User: The target is the FAD assembly factor SdhE from an unclassified Sandarakinorhabdus.

Target sequence: MSHDHRLRRLNFRAWHRGTKEADLLIGGFATRYAAGWNDAELRWFEAILDEQDVDVMGWAFGTIAVPPAFQGPLMDDLKKLDYVAVAMR

Starting antibody Fv, numbered sequentially along each chain: VH: EVQLVESGGGLVQPGGSLRLSCAASGFTISDSYMHWVRQAPGKGLEWVSAILGKSDNTYYADSVKGRFTISRDNSKNTLYLQMNSLRAEDTAVYYCARLSDDDDDDIYGMDVWGQGTLVTVSS VL: DIQMTQSPSSLSASVGDRVTITCQASQDLFFMLNWYQQKPGKAPKLLIYDIDELLTGVPSRFSGSGSGTDFTFTISSLQPEDIATYYCQQSLKTPPTFGQGTKVEIK

A model of the two together, with the target as the first chain:
């Protein structure tokens, strides 16, 4: 699977979560950051996409403790939420 | 062979109700991105509603929100559209469609459509 | 919602002519732009996905191009069986939205 093919699939999955709020948060995050990700960062996000949206959003809002496997700089970026306002435009 | 077959259309008075069915074969509807798309006579395609894969979350066009309900019965591999409080502007051919999700090809288009079922809302 | 603006709304051309239809999206689609053919009295049929990828069995005279927000659908040599209405559609976001359609006729 080419890098471009992998990016297309993750963007599709990110924008098809099933609620407007989850789409904006998860899709907006991918829109903001994914083009610059290396392979390890892509794997991290693909694992995020396999999680329940209520959990991912709880991690991003700080209402649910982040599992150790997902802690790190990308989770720090997810928590910024500044990409949500841009995605809403 | 992948197929969708709609049924349940007909003539109904304003304020009435109909339930459309879309029977799927050759794939599992519960894991699929399923949509209803309608086309008024002589007009373009208008998206109506969706039910997404594993989440069962539903989406509706503003024009039908509160009146239409999308659902599915996994034991019958069938998609439904319950249409209540029907109006003349709901007159259209209603199509069900699958938005394709193929890991190898990344298709992401509506690659399977039913033949459509006509709903006419008239006094 | 992503708005899709398609032009022209209709066209007439002779058999063998090159036909071009354009589509503009209100935001970047990340390659998730599709083209459909709808012949009179029939359901729509997916021809092209990912801007320029032909579905199996679609004649090579059909092609797509573009990037970002601006897209083009081309029939290199119009045939009588190509009489149809053509629609662009984005599949990046829900709701998936369609262009207004382009009716293609033979003059």
């Amino acid at each position: 699977m080419s890098h471009d093919h992998r990016l297309r699939r993750l963007n599709f999955r990110a924008w098809h979560r099933g609620t407007k709020e989850a789409d904006l948060l998860i899709g907006g995050f991918a829109t903001r950051y994914a083009a610059g990700w290396n392979d390890a960062e892509l794997r991290w996000f693909e694992a995020i996409l396999d999680e329940q949206d209520v959990d991912v959003m709880g991690w991003a809002f700080g209402t649910i403790a982040v599992p150790p496997a997902f802690q790190g700089p990308l989770m720090d970026d997810l928590k910024k939420l500044d990409y949500v306002a841009v995605a809403m435009r | 062979e992948v197929q969708l077959v709609e049924s349940g259309g007909g003539l109904v008075q304003p304020g009435g109700s109909l339930r459309l069915s879309c029977a799927a074969s050759g794939f599992t509807i519960s894991d699929s991105y399923m949509h209803w798309v309608r086309q008024a006579p002589g007009k373009g395609l208008e998206w109506v509603s969706a039910i997404l894969g594993k989440s069962d979350n539903t989406y509706y066009a503003d024009s039908v929100k509160g009146r239409f309900t999308i659902s599915r019965d996994n034991s019958k591999n069938t998609l439904y559209l319950q249409m209540n409080s029907l109006r003349a502007e709901d007159t259209a051919v209603y199509y069900c469609a699958r938005l394709s999700d193929d890991d190898d090809d990344d298709i992401y288009g509506m690659d399977v459509w039913g033949q459509g079922t006509l709903v006419t809302v008239s006094s | 919602d992503i708005q899709m603006t398609q032009s022209p709304s209709s066209l007439s051309a002779s058999v063998g002519d090159r036909v071009t239809i354009t589509c503009q999206a209100s935001q970047d689609l990340f390659f998730m732009l599709n083209w459909y053919q709808q012949k009179p009295g029939k359901a729509p049929k997916l021809l092209i996905y990912d801007i320029d990828e032909l579905l199996t069995g679609v004649p090579s005279r059909f092609s797509g191009s573009g990037s970002g927000t601006d897209f083009t659908f081309t029939i290199s040599s119009l045939q009588p069986e190509d009489i149809a209405t053509y629609y662009c559609q984005q599949s990046l976001k829900t709701p998936p939205t369609f262009g207004q359609g382009t009716k293609v006729e033979i003059k």

Expert: The structures and binding effects here are all computed, not measured, and may be mistaken.

User: Do VH S55G and VL K93D together weaken or strengthen predicted binding?

Expert: They weaken it greatly. In the template, the best design so far, VH Ser55 grazes the target's Gly18 and VL Lys93 lies against its Trp15. The variant has no reliable pose. Aspartate may be too short to cover the tryptophan, but either edit could be responsible.

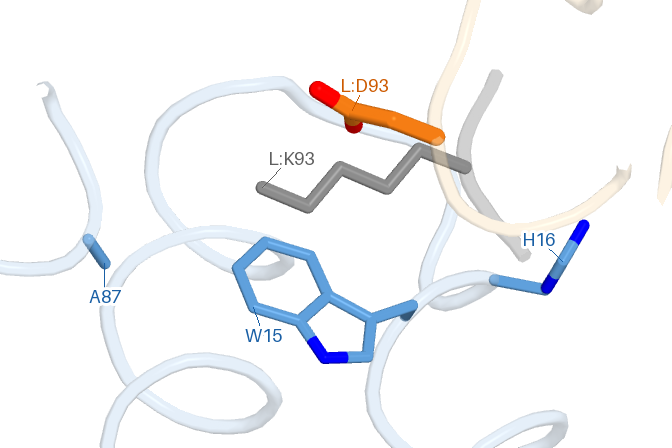
VL K93D overlaid on the template's pose near Trp15, His16 and Ala87, with the old side chain gray, the new one orange and target residues blue. The close-ups each come from a single predicted structure, whose polar contacts are dashed; the text counts only contacts that most of the models share.

User: Up, down or flat: modelled binding after VH Y108F and VL F30L?

Expert: Up, so this becomes the template. In CDR-H3, Phe108 gives up tyrosine's hydrogen bond to the target's Arg9, keeps contact with Arg9 and Phe12, and adds Arg8. VL Leu30 meets the target's Asn11, whereas phenylalanine met Thr31. VH Asn57 and Tyr59 lose hydrogen bonds to the backbone of target Gly18 and Thr19, respectively. Better nonpolar fit may outweigh those losses.

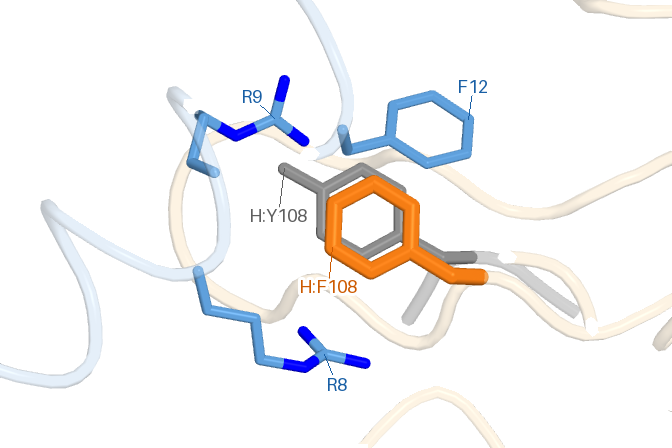
VH Y108F beside target Arg8, Arg9 and Phe12.

User: What is expected of VL S91Y with VL K93R?

Expert: Binding is likely much impaired, and no dependable pose emerges. In CDR-L3, Ser91 only brushes the target's Phe12 and His16, while Lys93 covers its Trp15. Arginine preserves length and charge, so crowding by tyrosine is the likelier explanation.

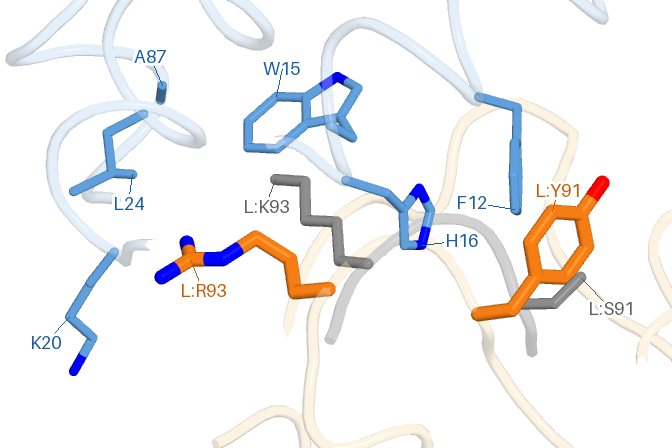
VL S91Y and K93R amid target Phe12, Trp15, His16, Lys20, Leu24 and Ala87.

User: Would VH F108V plus VL Q27N strengthen or weaken binding?

Expert: Weaken it sharply, the prediction says, leaving the pose uncertain. VH Phe108 spans the target's Arg8, Arg9 and Phe12, while VL Gln27 hardly reaches its Arg89. Valine may leave a gap that nothing in this variant fills.

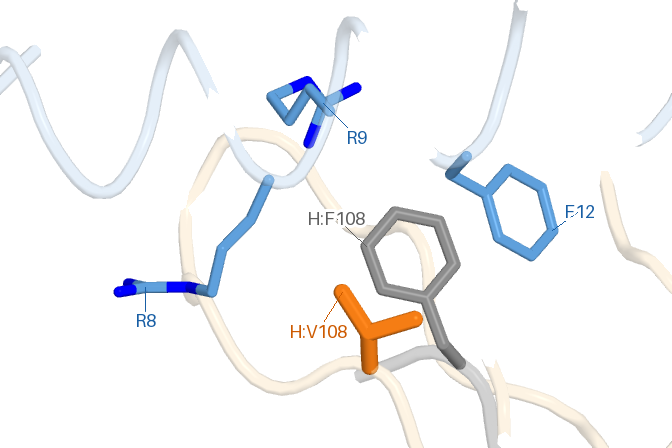
VH F108V near target Arg8, Arg9 and Phe12.

User: Which way does predicted binding go with VH Y59S, VH F108L and VL L92I?

Expert: Far down, without a trustworthy pose. VH Tyr59, in CDR-H2, hydrogen-bonds to the target's Asp23 and Gly18 backbone, and serine probably cannot reach as far. The variant also removes the VH Phe108 ring and reshapes VL Leu92 against the target's Trp15, so the cause is unresolved.

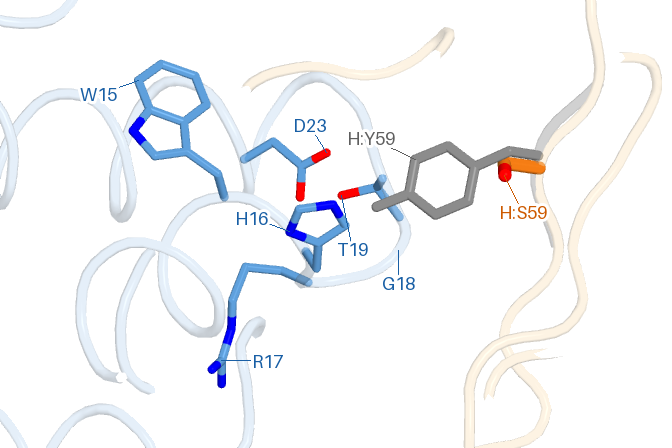
VH Y59S overlaid on the template's pose, with target Trp15 through Thr19 and Asp23.

User: Give the expected outcome of VH N57Y with VH D104S.

Expert: Likely poorer than the template. Tyr57 rests against the target's loop at Arg17 and Gly18 but lacks asparagine's hydrogen bond to the Arg17 backbone. Ser104 skims the target's His5, where aspartate had no stable contact, and VH Asp106 loses its hydrogen bond to that histidine. The new contacts apparently fail to compensate.

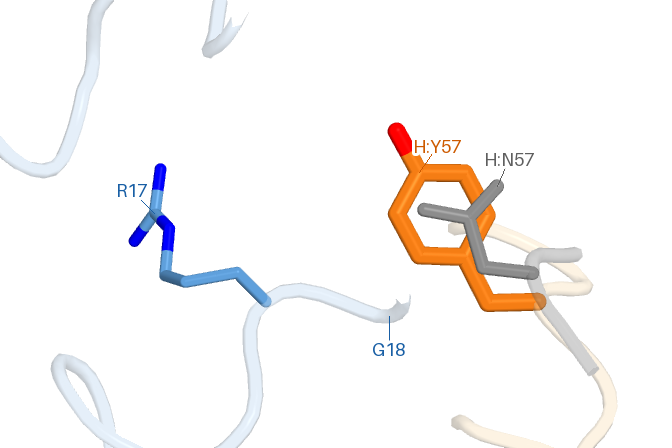
VH N57Y beside target Arg17 and Gly18.

User: Do VH N57Y, VL Q27Y and VL M32S weaken or strengthen modelled binding?

Expert: They weaken it. VL Tyr27 gains contact with the target's Trp15, Thr31, Val86 and Ala87, and VH Asp101 gains a salt bridge to its Arg9 and contact with its Phe12. However, VH Tyr57 again lacks the backbone bond, and VL Ser32 abandons methionine's hold on target Arg8, Asn11 and Phe12. Gains at the edge may not repay a central gap.

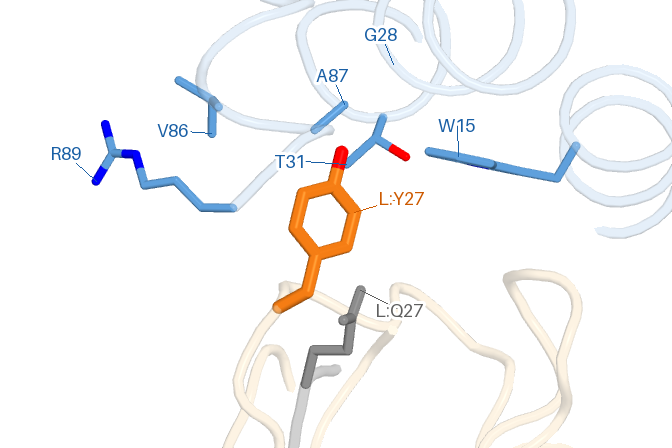
VL Q27Y among target Trp15, Gly28, Thr31, Val86, Ala87 and Arg89.

User: Up, down or flat in the prediction: VH N57F with VL L92V?

Expert: Steeply down, with no convincing pose. Phenylalanine cannot make VH Asn57's side-chain hydrogen bond, and valine shortens VL Leu92, which touches the target's Trp15. Every variant with a ring at VH 57 has fared worse, though always alongside other edits.

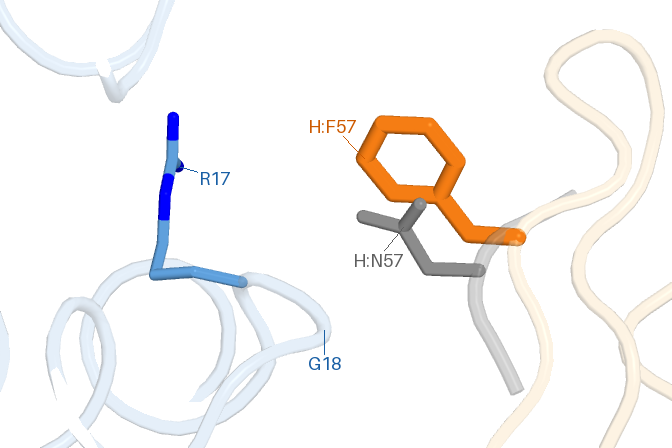
VH N57F overlaid on the template's pose, by target Arg17 and Gly18.

User: What is the forecast for VH Y59Q, VH D106Q and VL K93D?

Expert: Binding is likely far weaker, and the complex cannot be placed reliably. VH Asp106 forms a salt bridge with the target's Arg9 and hydrogen-bonds to its His5 and Arg8. Neutral glutamine cannot keep the salt bridge. The VH Tyr59 ring and VL Lys93's long chain also go, so several losses may add up.

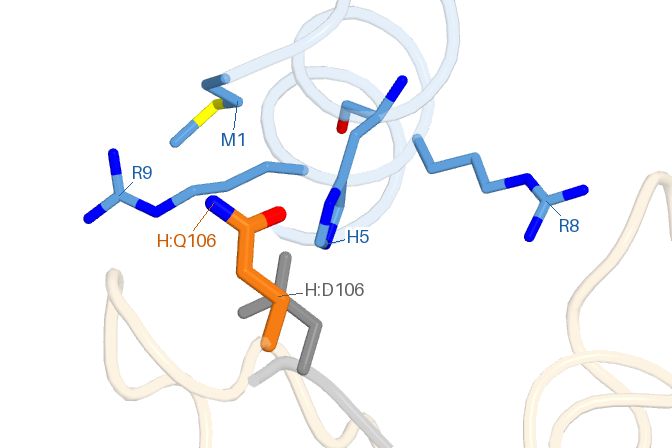
VH D106Q near target Met1, His5, Arg8 and Arg9.

User: Is binding predicted to strengthen or weaken with VH Y33F and VH D101Y?

Expert: To weaken. In CDR-H1, Phe33 keeps tyrosine's contacts with the target's Phe12 and His16. Tyr101 leans on that same Phe12, whereas aspartate grazed Arg9, and VL Thr94 gains a hydrogen bond to target His16. These contacts don't explain the decline, though losing a negative charge near the arginines might.

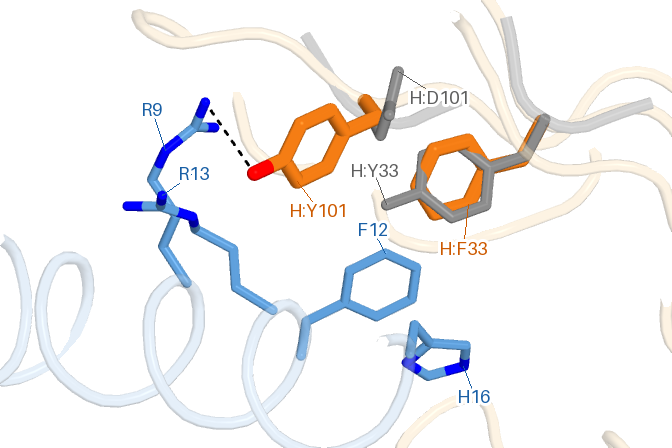
VH Y33F and D101Y around target Arg9, Phe12, Arg13 and His16.

User: Does modelled binding rise, fall or hold after VH D101I and VL K93W?

Expert: It falls a long way, with no settled pose. Isoleucine removes the same acid near the target's Arg9. Tryptophan replaces the flexible, charged VL Lys93 with a rigid ring system that may fit poorly against target Trp15.

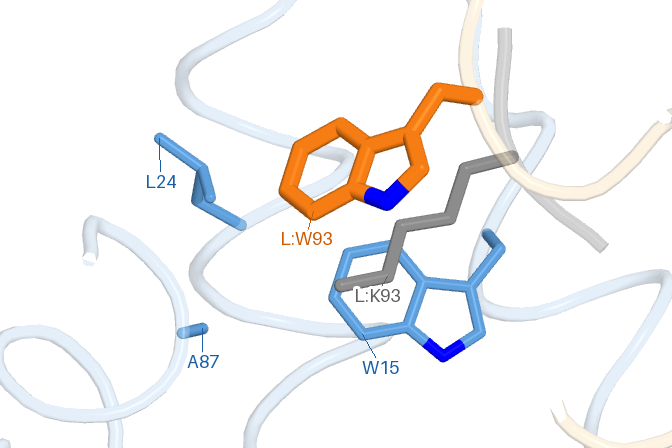
VL K93W beside target Trp15, Leu24 and Ala87.

User: How are VL M32F and VL K93R expected to compare with the template?

Expert: Binding likely improves, and both edits carry forward. In CDR-L1, Phe32 meets the target's Arg8, Asn11 and Phe12 as methionine did, perhaps filling the space better. Arg93 keeps the contact with target Trp15 and adds a hydrogen bond to the Ala87 backbone. Since arginine is tolerated here, VL S91Y probably caused their earlier joint setback.

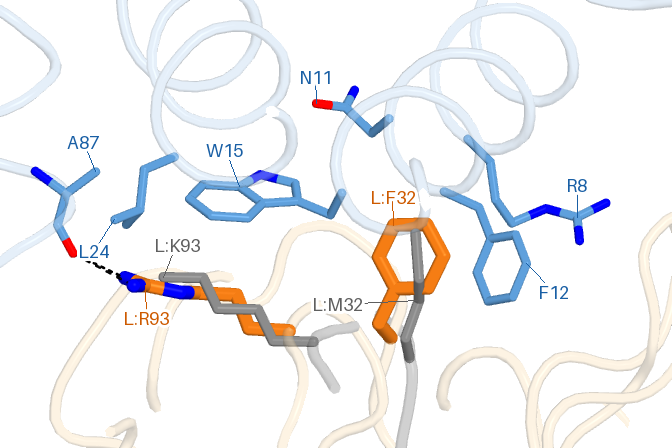
VL M32F and K93R with target Arg8, Asn11, Phe12, Trp15, Leu24 and Ala87.

User: Do VH S55E and VH F108L strengthen or weaken predicted binding?

Expert: They weaken it severely, and the pose becomes unreliable. Ser55 has no lasting target contact in this template, while Phe108 sits against the target's Arg8 and Phe12. Losing the ring is a plausible cause, although the added charge could matter too.

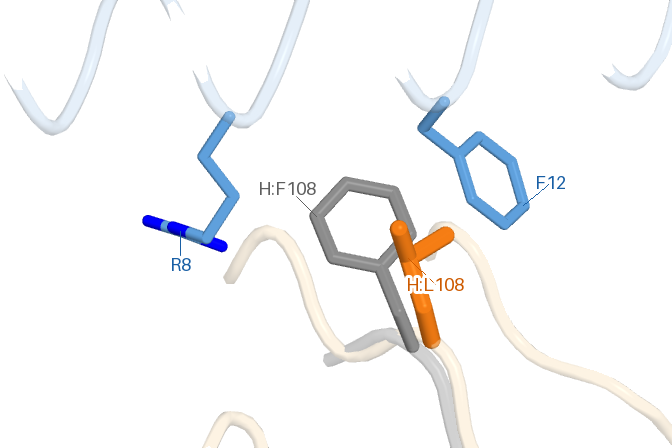
VH F108L overlaid on the template's pose, by target Arg8 and Phe12.

User: Up, down or flat: computed binding after VH S30R, N57G and D105T?

Expert: Up, making this the template. Neither VH 30 nor VH 105 contacts the target steadily, before or after. Gly57 only skims the target's Gly18, losing asparagine's hydrogen bond to its backbone, so that bond is dispensable. VH Tyr59 gains contact with target Asp23, and the VH Asp103 backbone bonds to target His5. Glycine may let the loop settle where rings do not, but no edit is isolated.

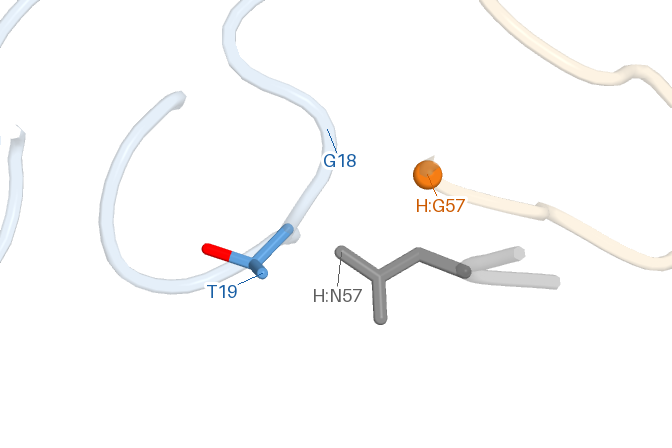
VH N57G near target Gly18 and Thr19.

User: What outcome is expected for VH Y33A with VH F108L?

Expert: Binding is likely much worse, with no credible pose. VH Tyr33 touches the target's Phe12 and His16, and VH Phe108 touches its Arg8, Arg9 and Phe12. Removing both rings probably leaves Phe12 poorly enclosed.

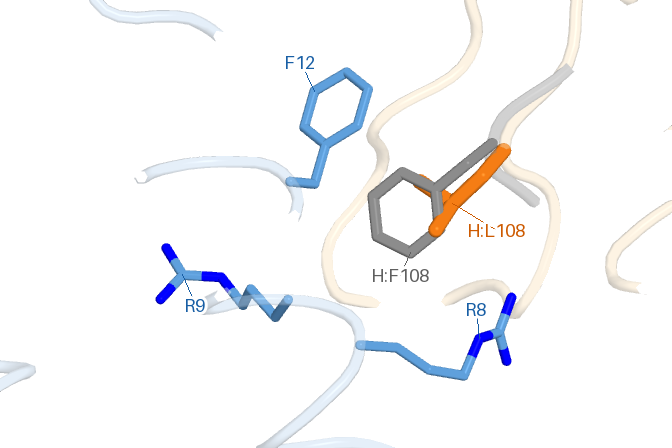
VH F108L beside target Arg8, Arg9 and Phe12.

User: Would VH Y59S and VH D106W weaken or strengthen binding?

Expert: A large weakening is predicted, and the pose is undetermined. Serine sacrifices VH Tyr59's reach to the target's Gly18 and Asp23. Tryptophan puts neutral bulk where VH Asp106 hydrogen-bonds to target His5 and, in this template, pairs with Arg8. Either change could be costly.

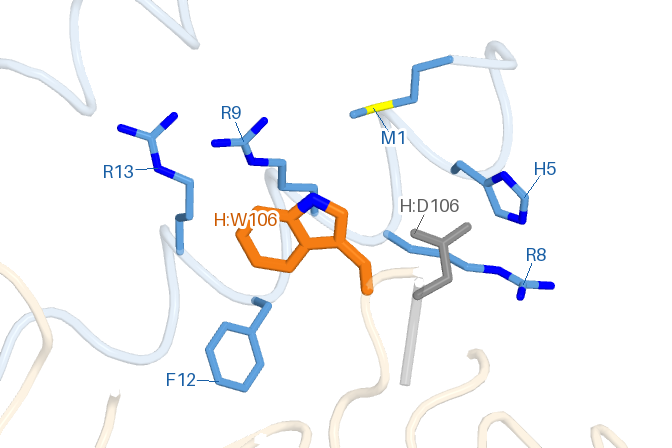
VH D106W among target Met1, His5, Arg8, Arg9, Phe12 and Arg13.

User: Where does predicted binding move with VH D103E and VL F31G?

Expert: Up, and this is the new template. VH Glu103 lies along the target's Arg9, without aspartate's salt bridge to it or backbone bond to His5. VL Gly31 retains little of phenylalanine's contact with target Arg8. VH Asp106 lets go of target His5, while VH Tyr59 gains contact with Thr19. These changes are mostly losses and don't explain the improvement.

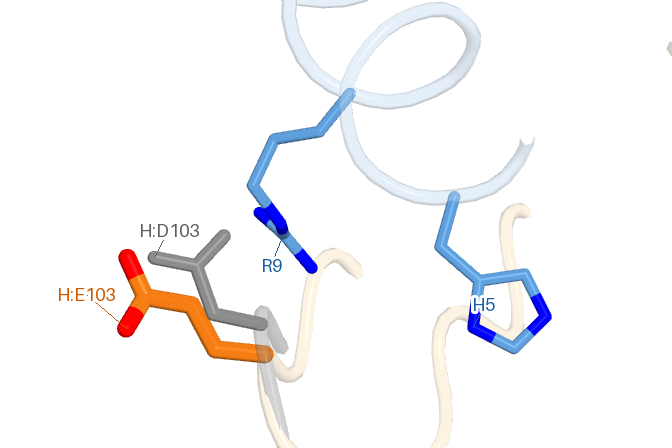
VH D103E near target His5 and Arg9.

User: Give the expected outcome of VH L99F with VH F108V.

Expert: Likely comparable, so the template stays. Phe99 touches the target's Phe12 as leucine did, while Val108 loses Arg9 and Phe12 and only brushes Arg8. VH Tyr33, Tyr59 and Thr105 gain hydrogen bonds to target His16, Arg17 and Arg9, respectively, but Tyr59 releases Thr19 and VH Glu103 releases Arg9. The new ring may offset the lost one, which would explain why valine is tolerated here.

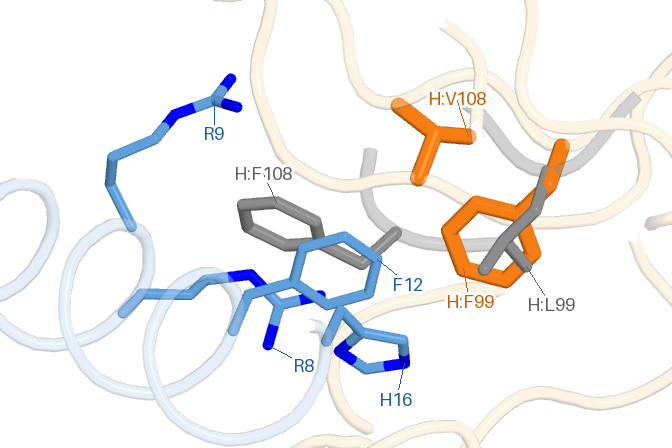
VH L99F and F108V around target Arg8, Arg9, Phe12 and His16.

User: Which design is best overall, and what does this target want?

Expert: The best carries VH S30R, N57G, D103E, D105T and Y108F with VL F30L, F31G, M32F and K93R. It has a confidently modelled interface and is predicted to bind far better than the start.

Its sequence: VH: EVQLVESGGGLVQPGGSLRLSCAASGFTIRDSYMHWVRQAPGKGLEWVSAILGKSDGTYYADSVKGRFTISRDNSKNTLYLQMNSLRAEDTAVYYCARLSDDEDTDIFGMDVWGQGTLVTVSS VL: DIQMTQSPSSLSASVGDRVTITCQASQDLLGFLNWYQQKPGKAPKLLIYDIDELLTGVPSRFSGSGSGTDFTFTISSLQPEDIATYYCQQSLRTPPTFGQGTKVEIK

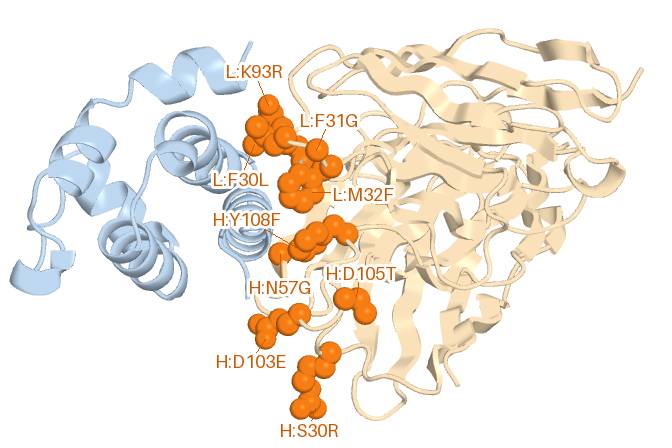
The final complex, target pale blue and binder pale orange, with side chains that differ from the start as orange spheres.

The predictions favor enclosing the target's helical Phe12 with large nonpolar side chains: VH Tyr33, Leu99 and Phe108, and VL Phe32. Beside it, the target's Arg8 and Arg9 suit acids, with VL Asp50 and VH Asp106 forming salt bridges. Its Trp15 suits VL Leu92 and the long VL Arg93, which also reaches the Ala87 backbone. Its loop from His16 to Thr19 suits VH Tyr59, whose hydrogen bonds reach the backbone and nearby Asp23, with a small residue at VH 57.

The predictions disfavor rings at VH 57, bulk at VL 91, aspartate or tryptophan at VL 93, and shrinking VH 108 without a compensating ring nearby. They also argue against replacing VH Tyr59, Asp101 or Asp106, or shortening VL 32 or 92. Because the edits always come in combination, each of these preferences is an inference.